An antibody that is to hold this surface must satisfy several kinds of chemistry at once. Positive and negative side chains stand close together, a glycine-rich loop offers more main chain than side chain, and a nearby strand region presents greasy residues between polar ones. The target is the RNA-binding protein KhpA from Myxococcia, a small protein of the KH family, and the binder is an antibody Fv. Structures and gains or losses in binding alike are computed here, not measured.

Target, KhpA: MNELVKTIVASIVDAPTEVRTFVVESGSTIVIELTVARDDIGKVIGRQGSMARSLRTILSNAATKLQRRSVLQIIE

Starting binder, heavy (VH) and light (VL) chains: VH: QVQLVESGGGVVQPGGSLRLSCAASGFTFSDYAMHWVRQVPGKGLEWVAIIYGKGGDTYYADSVQGRFTISRDNSKKTLFLRMNSLRAEDTAVYYCAKTLERTNFFAYWGQGTLVTVSS VL: DIQMTQSPSTLSASVGDRVTITCRASQGIFIYVAWYQQKPGKAPKLLIYKASNLHSGVPSRFSGSGSGTEFTLTITSLQPEDFATYYCQQSTELLTFGQGTKVEIK

A model of the two together, with the target as the first chain:
């Protein structure tokens, strides 16, 4: 799941080498902390949050297949 | 030392408009997202809007979407909130805020500026 | 949106008391909670971030705990300057605050 997020985000940011993901499991929840270069965070959020919402939907669907919940935390 | 100073609050009639400003200093302004958070006097806090870095994307609380516009001038290190179609429920103290490094939690706040919407 | 519900709404206490304030999230938010202190006429002040990390300059009598949906702020020996309103805040999906807990002198 973190590799999917990292791959998508790396393809849309200006500094793909600054993309970091950190995965934490808490009970039935998978938490993914996403960090990007400061100048790229707007690209990850997208206009009116559209990109972040899309990323969260993709992760939610993938986690549901595993009978888990997901949390995507985008770090400023 | 991070400093945030709001201005532009005042009394306005329902349906009116107002523009708030926030002067920022003590950090590289263009590197950081900036927020507006409001508080009805004697009541709780409500996040209003965010604007990301250089010419960055914006996001709004549902309660203000389509009526408020957050913007910034990085050369002047100034954050703005243009408020249109104001309603009585928009009456609040408006704070300019910045998060703690590497978090989404507000470590830095201005003193606030009061907006009163009344006839 | 993720709703944050604090309890109690108001709390009467004496100097030296141990005070506990609870915040419940409507969905699991792991540890992405902060606690703020606010005195009348002042902006909120960050006390705790990521559930349990003490912000710089905050006295050690303040502590936070919890993960998932239930979080607590504890003051182990209430001081005169601690009479204030306290807010929790989540940062997982948008940013929402609890309704506040006013700590008053008994």
């Amino acid at each position: 799941m973190n590799e999917l997020v990292k791959t998508i985000v790396a393809s849309i940011v200006d500094a793909p080498t600054e993309v970091r993901t950190f995965v934490v499991e808490s009970g039935s929840t998978i938490v993914i902390e996403l960090t990007v270069a400061r100048d790229d965070i707007g690209k990850v959020i997208g206009r009116q949050g559209s990109m972040a919402r899309s990323l969260r939907t993709i992760l939610s669907n993938a986690a549901t297949k595993l009978q888990r919940r997901s949390v995507l935390q985008i770090i400023e | 030392q991070v400093q945030l100073v709001e201005s532009g609050g005042g009394v306005v009639q329902p349906g009116g408009s107002l523009r708030l400003s926030c002067a920022a200093s003590g950090f590289t302004f263009s590197d950081y997202a900036m927020h507006w958070v409001r508080q009805v006097p004697g009541k709780g806090l409500e996040w209003v809007a965010i604007i990301y870095g250089k010419g960055g994307d914006t996001y709004y609380a549902d309660s203000v979407q389509g009526r408020f516009t957050i913007s910034r001038d990085n050369s002047k290190k100034t954050l703005f909130l243009r408020m249109n179609s104001l309603r009585a429920e928009d009456t609040a103290v408006y704070y300019c805020a910045k998060t703690l490094e590497r978090t989404n939690f507000f470590a830095y706040w201005g003193q606030g500026t009061l907006v009163t919407v009344s006839s | 949106d993720i709703q944050m519900t604090q309890s109690p709404s108001t709390l009467s206490a004496s100097v030296g008391d141990r005070v506990t304030i609870t915040c419940r999230a409507s969905q699991g938010i792991f540890i992405y909670v902060a606690w703020y202190q606010q005195k009348p006429g002042k902006a909120p002040k960050l006390l705790i971030y990521k559930a349990s990390n003490l912000h710089s300059g905050v006295p050690s009598r303040f502590s936070g705990s919890g993960s998932g949906t239930e979080f607590t702020l504890t003051i182990t020996s209430l001081q005169p300057e601690d009479f204030a309103t306290y807010y929790c805040q989540q940062s997982t999906e948008l940013l929402t605050f609890g309704q506040g807990t006013k700590v008053e002198i008994k």

Binder residues carry the prefix H: or L:, and target residues carry none. Numbering runs sequentially along each chain, not by an antibody scheme. The site joins the helical residues Arg38 to Ile45 and Arg56, the loop Gly46 to Gly49, and strand residues around Val24 to Glu33 and Arg69 to Ile74, with Glu76 at the chain's end. The starting binder's modelled placement is too uncertain to assign contacts, and it serves as the first incumbent.

The first mutant carries three light-chain changes: L:Gly28Asp and L:Tyr32Met in CDR-L1, and L:Lys50Leu in CDR-L2. They add a negative charge, swap an aromatic ring for a flexible thioether, and remove a positive charge. The old residues have no dependable contacts to list. The mutant scores below the incumbent, which stays. Its own placement is equally unsettled, so the model offers no explanation.

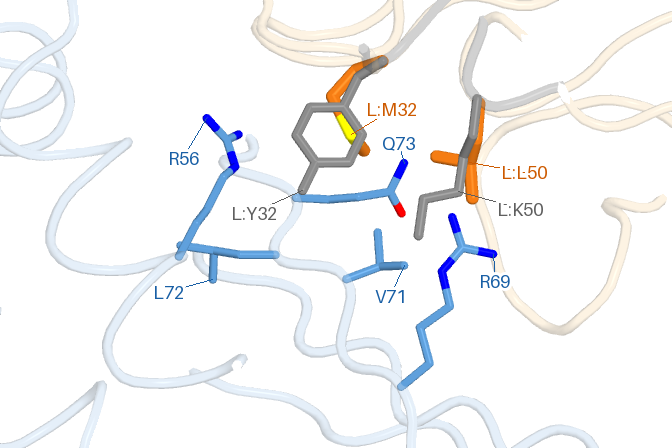
L:Tyr32Met and L:Lys50Leu near Arg56, Val71 and Gln73, with the old side chains gray, the new ones orange and the target's residues blue. Throughout, dashed lines are the polar contacts of just the one model drawn; only those that persist from model to model count as bonds in the text.

H:Asp57Gln in CDR-H2, H:Asn104Met in CDR-H3 and L:Tyr32Leu come together in another mutant of the starting binder. The first removes a charge, and the other two replace a polar and an aromatic side chain with aliphatic ones. Again the old contacts cannot be read. This mutant too is predicted to bind more weakly, and it is set aside. No reliable contacts emerge, and the three effects cannot be separated.

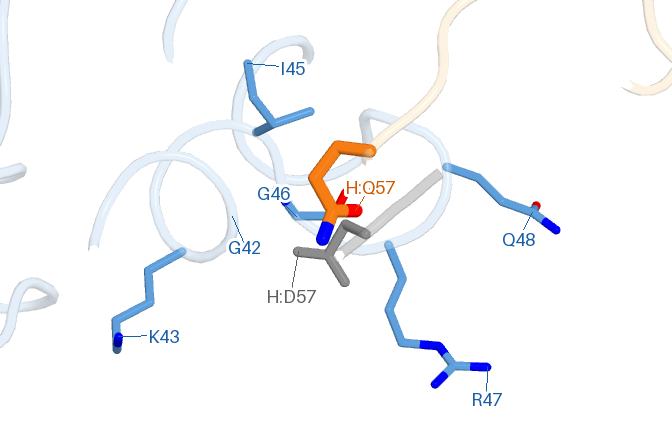
H:Asp57Gln beside Gly42, Ile45, Gly46 and Gln48.

L:Phe30Tyr, in CDR-L1, adds a single hydroxyl to an aromatic ring whose contacts are still unresolved. The mutant scores above the incumbent and replaces it. Now the interface can be read: L:Tyr30 lies against Phe22, Val24 and Val31, while its backbone hydrogen-bonds to Ser26. The ring suits this apolar patch, though phenylalanine has one too. Perhaps the hydroxyl helps where the patch meets water, but no contact proves it.

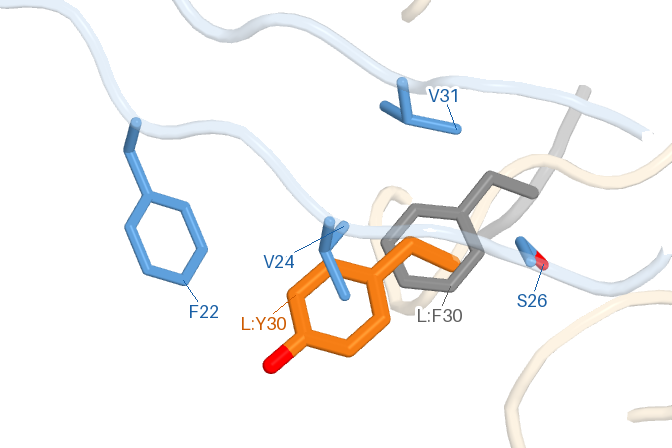
L:Phe30Tyr against Phe22, Val24, Ser26 and Val31.

With L:Tyr30 in place, H:Asp57Val is tried. H:Asp57, in CDR-H2, rests on Gly42 and makes no other contact. The mutant is predicted to bind more tightly and becomes the incumbent. H:Val57 keeps Gly42 and also reaches Ile45, and elsewhere the side chain of L:Glu93 gains a hydrogen bond to the backbone of Leu72. A likely reason is that an apolar side chain suits glycine and isoleucine better than a charged one.

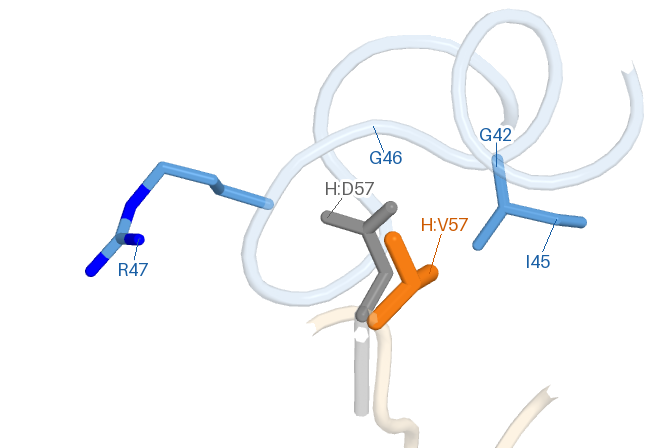
H:Asp57Val facing Gly42, Ile45 and Gly46.

H:Asp31Ser lies in CDR-H1, where the backbone of H:Asp31 hydrogen-bonds to Arg38. The mutant scores level with the incumbent, so the change is not carried forward. H:Ser31 keeps only a light touch on Arg38. The aspartate's charge forms no recorded salt bridge there, which may be why its removal costs so little.

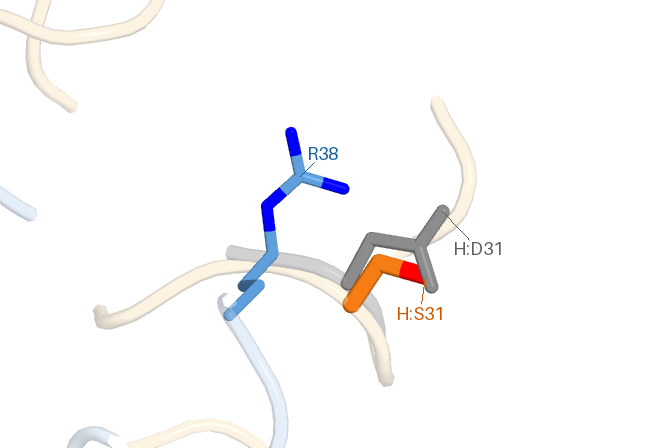
H:Asp31Ser next to Arg38.

L:Thr92Ser trims one methyl group from CDR-L3, where L:Thr92 sits against Val71. The mutant scores below the incumbent. L:Ser92 touches Arg56, Val71, Leu72 and Gln73 only lightly, and L:Tyr30 loses both Phe22 and its backbone hydrogen bond to Ser26. On the heavy chain, H:Tyr59 and H:Thr58 gain contacts with Gln48, but H:Asp31 trades its bond to Arg38 for an unfavorable closeness to Asp39. The missing methyl probably weakens the hold on Val71.

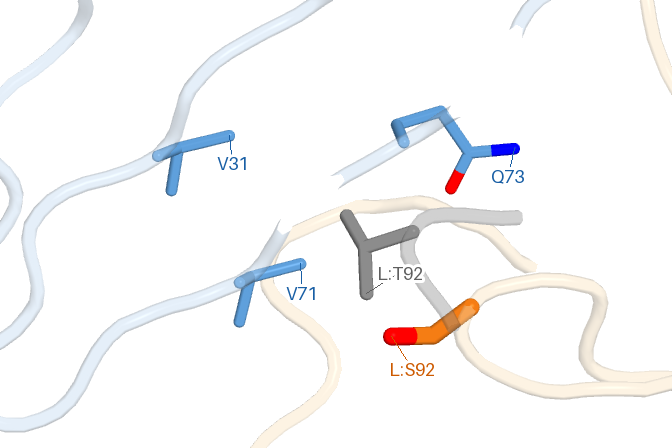
L:Thr92Ser near Val31, Val71 and Gln73.

At L:Tyr32, in CDR-L1, the change is L:Tyr32Lys. The tyrosine lies against Val31, Glu33 and Gln73 and hydrogen-bonds to Glu33. A lysine might be expected to pair with that glutamate. Instead the mutant scores far below the incumbent, and its placement can no longer be assigned. Opposite charge apparently does not make up for the lost aromatic ring.

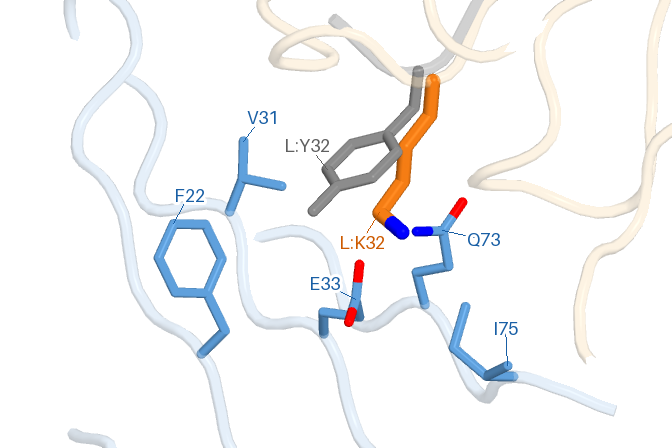
L:Tyr32Lys, laid onto the earlier design's pose, by Val31, Glu33 and Gln73.

Three heavy-chain changes follow: H:Tyr52Phe and H:Val57Pro in CDR-H2, with H:Arg102Pro in CDR-H3. H:Tyr52 covers Ile41 and Ile45, H:Val57 covers Gly42 and Ile45, and H:Arg102 lightly meets Thr35, Ile75 and Glu76. This mutant is predicted to bind far more weakly, with no dependable pose. Proline stiffens a loop, so two of them may disturb the fold of these CDRs, but the model cannot say which change does the damage.

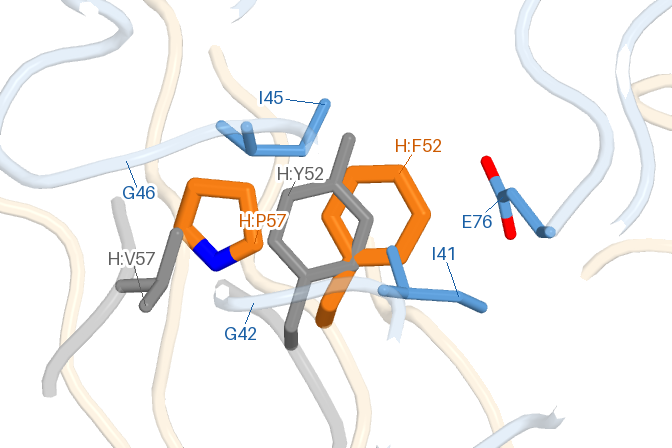
H:Tyr52Phe and H:Val57Pro, laid onto the earlier design's pose, near Ile41, Gly42 and Ile45.

L:Ser91Asn enlarges a small polar residue in CDR-L3 whose side chain hydrogen-bonds to Gln73. The mutant scores below the incumbent. Yet L:Asn91 keeps a side-chain hydrogen bond to Gln73 and adds one from its backbone, while L:Glu93 gains contact with Leu72. These contacts do not explain the loss.

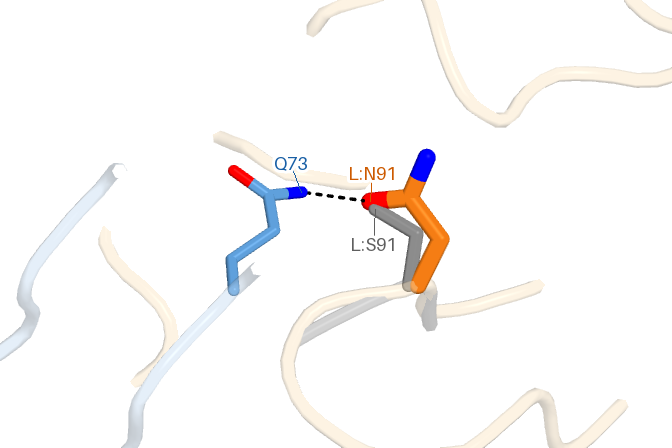
L:Ser91Asn facing Gln73.

Another mutant combines H:Asp31Pro, H:Thr99Lys in CDR-H3 and L:Ile29Thr in CDR-L1. H:Asp31 still offers its backbone bond to Arg38, H:Thr99 touches and hydrogen-bonds to Glu76, and L:Ile29 lightly meets Ser26 and Val31. Together the changes score below the incumbent. H:Lys99 does form a salt bridge with Glu76, but H:His35 and H:Asn104 lose their hydrogen bonds to that residue, H:Pro31 only grazes Arg38, and L:Thr29 has no steady contact. The new ion pair may simply not repay what is lost around it, and no single change can be blamed.

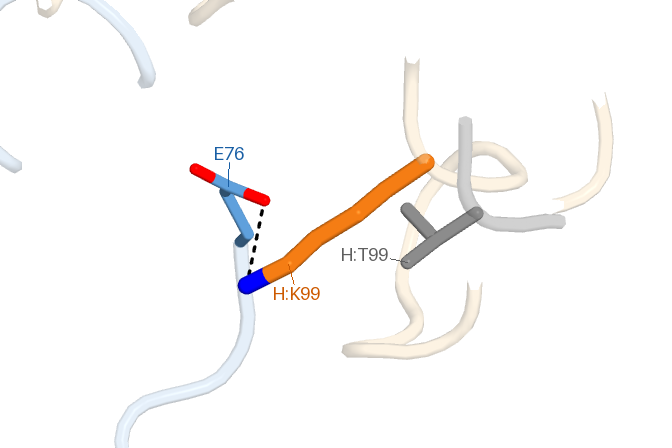
H:Thr99Lys beside Glu76.

H:Tyr52Leu tests CDR-H2 alone, replacing the tyrosine that covers Ile41 and Ile45 with a smaller aliphatic residue. The mutant scores far below the incumbent, and its pose is lost. Since leucine is itself greasy, hydrophobic character is evidently not enough; the tyrosine's larger ring, its hydroxyl or both seem to matter.

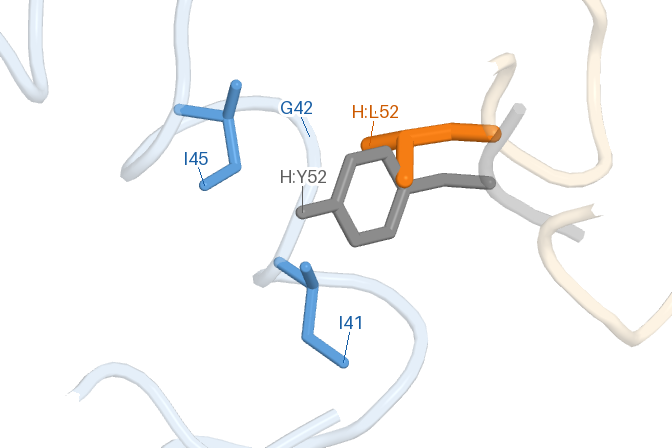
H:Tyr52Leu over Ile41, Gly42 and Ile45.

L:Glu93Asp keeps the charge in CDR-L3 but shortens its arm. L:Glu93 forms a salt bridge with Arg56, touches Val71, and hydrogen-bonds through its side chain to the backbone of Leu72. The shorter version is predicted to bind more weakly. L:Asp93 retains the salt bridge but loses Val71 and the bond to Leu72, even as H:Asp31 gains a salt bridge with Arg38. The likely reason is reach.

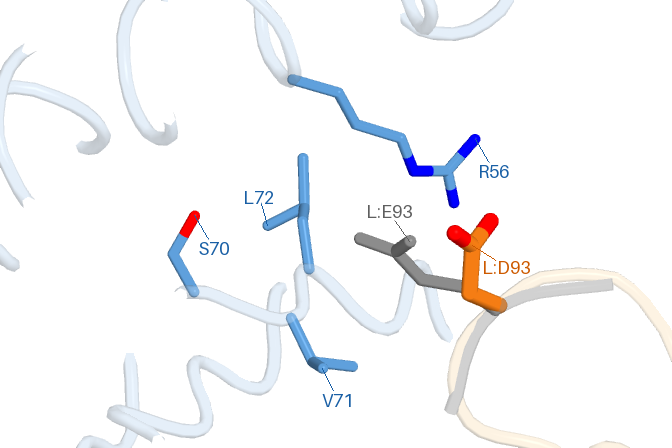
L:Glu93Asp near Arg56, Val71 and Leu72.

L:Ile29Glu puts a negative charge in CDR-L1, where the isoleucine makes only light contact with Ser26 and Val31. Despite that modest role, the mutant scores far below the incumbent and has no reliable placement. A charged side chain is probably a poor neighbor for Val31.

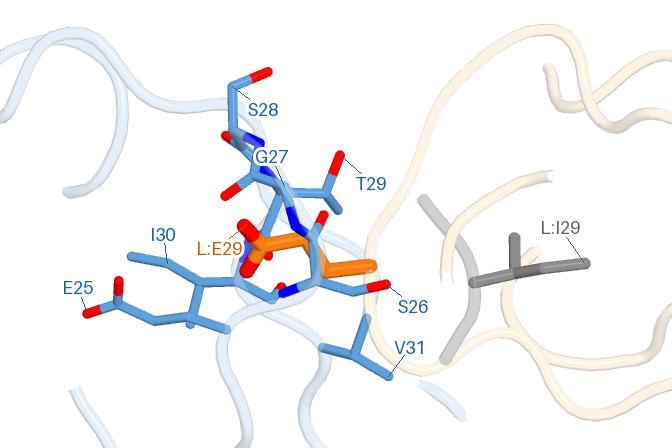
L:Ile29Glu, laid onto the earlier design's pose, near Ser26 and Val31.

H:Asp31Ser returns, now with H:His35Arg in CDR-H1 and H:Thr99Leu in CDR-H3. In the incumbent, H:Asp31 has its backbone bond to Arg38, while H:His35 and H:Thr99 both hydrogen-bond to Glu76. The triple mutant scores above the incumbent, and all three changes are carried forward. H:Arg35 forms a salt bridge with Glu76, H:Leu99 still rests on that residue, and H:Ser31 lightly meets Arg38 and Asp39. H:Tyr52 gains Gly42 and Glu76, with a hydrogen bond to the latter; in exchange, H:Val57 loses Ile45, and L:Tyr30 loses Phe22 and its bond to Ser26. Opposite charges at H:Arg35 and Glu76 offer a plausible reason, but the gain belongs to the set.

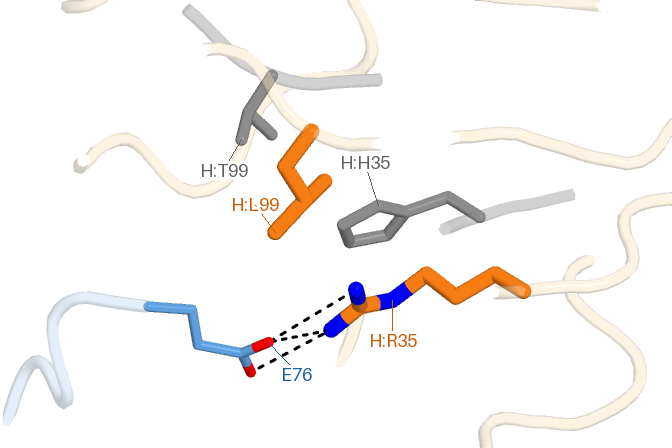
H:His35Arg and H:Thr99Leu around Glu76.

From this new incumbent come H:Tyr52Ile, H:Val57Ile and L:Tyr32Asn. H:Tyr52 now spans Ile41, Gly42, Ile45 and Glu76, H:Val57 touches Gly42 and Gly46, and L:Tyr32 keeps Val31, Glu33 and Gln73. The mutant is predicted to bind far more weakly. H:Ile52 holds only the two isoleucines, H:Ile57 adds Arg47, and L:Asn32 hydrogen-bonds to Glu33 and Gln73 without touching Val31. Losing two aromatic rings is the likeliest cause, though the share of each change stays open.

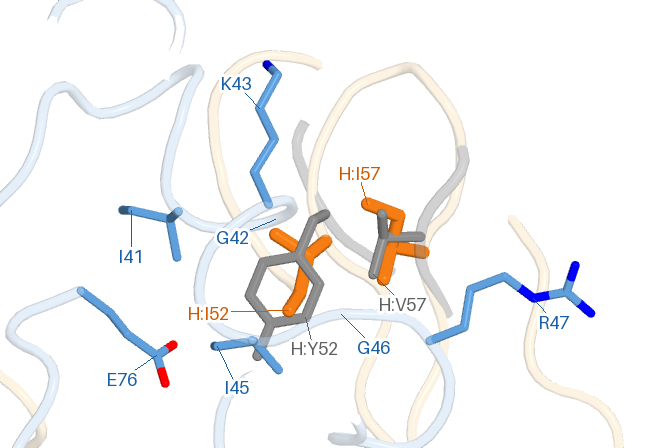
H:Tyr52Ile and H:Val57Ile near Ile41, Gly42, Ile45 and Glu76.

H:Arg35His, H:Thr58Ser in CDR-H2 and L:Tyr30Phe are made together. H:Arg35 has its salt bridge with Glu76, H:Thr58 shares a backbone-to-backbone hydrogen bond with Gln48, and L:Tyr30 covers Val24, Ser26 and Val31. The mutant scores below the incumbent. H:Ser58 and L:Phe30 keep those contacts, whereas H:His35 has no steady one, and H:Arg102 loses its hydrogen bond to the backbone of Val36. The broken salt bridge is the clearest suspect, but not an isolated one.

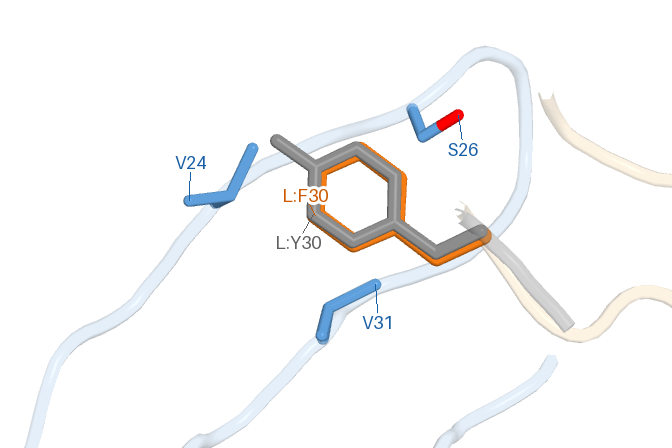
L:Tyr30Phe against Val24, Ser26 and Val31.

H:Asn104Tyr, in CDR-H3, replaces a compact amide that touches Glu76 and whose side chain hydrogen-bonds to the backbone of Ile74 and Glu76. The mutant is predicted to bind more weakly. H:Tyr104 lies against Gln73 instead, and H:Tyr52 loses its contact with Glu76. The larger ring probably cannot replace the amide's hydrogen bonds.

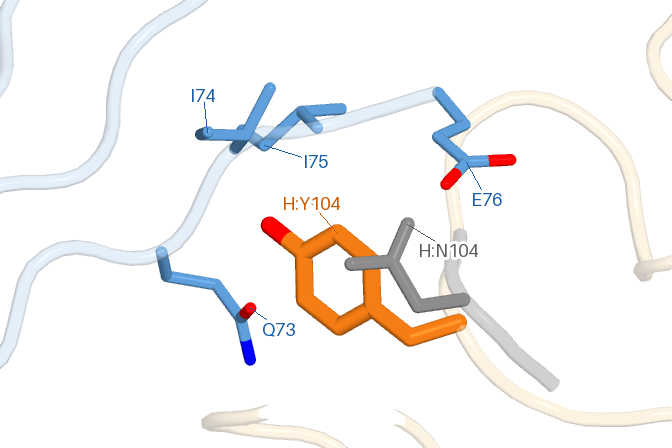
H:Asn104Tyr near Gln73, Ile74 and Glu76.

The overall best is therefore the triple mutant with H:Ser31, H:Arg35 and H:Leu99, which also carries L:Tyr30 and H:Val57. It scores far above the starting binder, and its modelled interface is moderately confident.

Best design, heavy and light chains: VH: QVQLVESGGGVVQPGGSLRLSCAASGFTFSSYAMRWVRQVPGKGLEWVAIIYGKGGVTYYADSVQGRFTISRDNSKKTLFLRMNSLRAEDTAVYYCAKLLERTNFFAYWGQGTLVTVSS VL: DIQMTQSPSTLSASVGDRVTITCRASQGIYIYVAWYQQKPGKAPKLLIYKASNLHSGVPSRFSGSGSGTEFTLTITSLQPEDFATYYCQQSTELLTFGQGTKVEIK

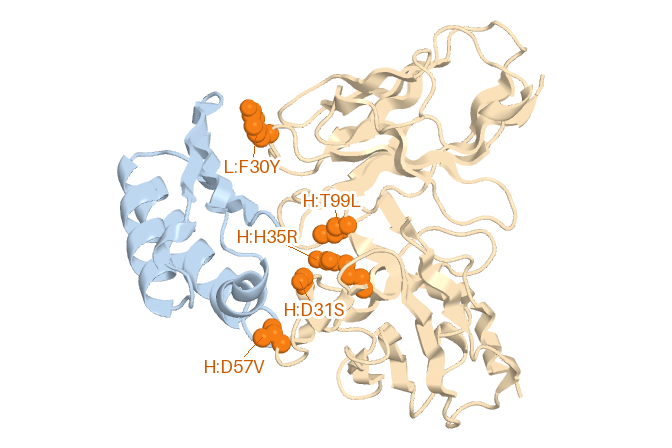
The whole complex, with the target pale blue, the binder pale orange and the side chains that differ from the start shown as orange spheres.

For this target, the predictions favor a binder anchored by two tyrosines. H:Tyr52 covers Ile41, Gly42 and Ile45 and reaches Glu76; leucine alone fails badly there, and phenylalanine and isoleucine fail in company. L:Tyr32 joins Val31, Glu33 and Gln73; lysine alone fails badly, while methionine, leucine and asparagine appear only in weaker combinations. L:30 also favors tyrosine over phenylalanine, although the contacts do not show why.

Beside Gly42, H:57 favors a small apolar valine over aspartate; glutamine, proline and isoleucine occur only in mutants that lose ground. Glu76 appears to want a positive partner at H:35, with leucine at H:99, but those gains arrive together. Lysine at H:99 makes a salt bridge and still belongs to a losing set, so charge pairing alone is no guarantee. H:104 favors asparagine, which can bond to the target's backbone.

In CDR-L3, the predictions favor glutamate at L:93, long enough to hold Arg56 and reach Leu72, threonine at L:92 and serine at L:91. H:31 tolerates serine. What to avoid is a charge at L:29, the loss of either anchoring ring and, more tentatively, proline in the heavy-chain loops.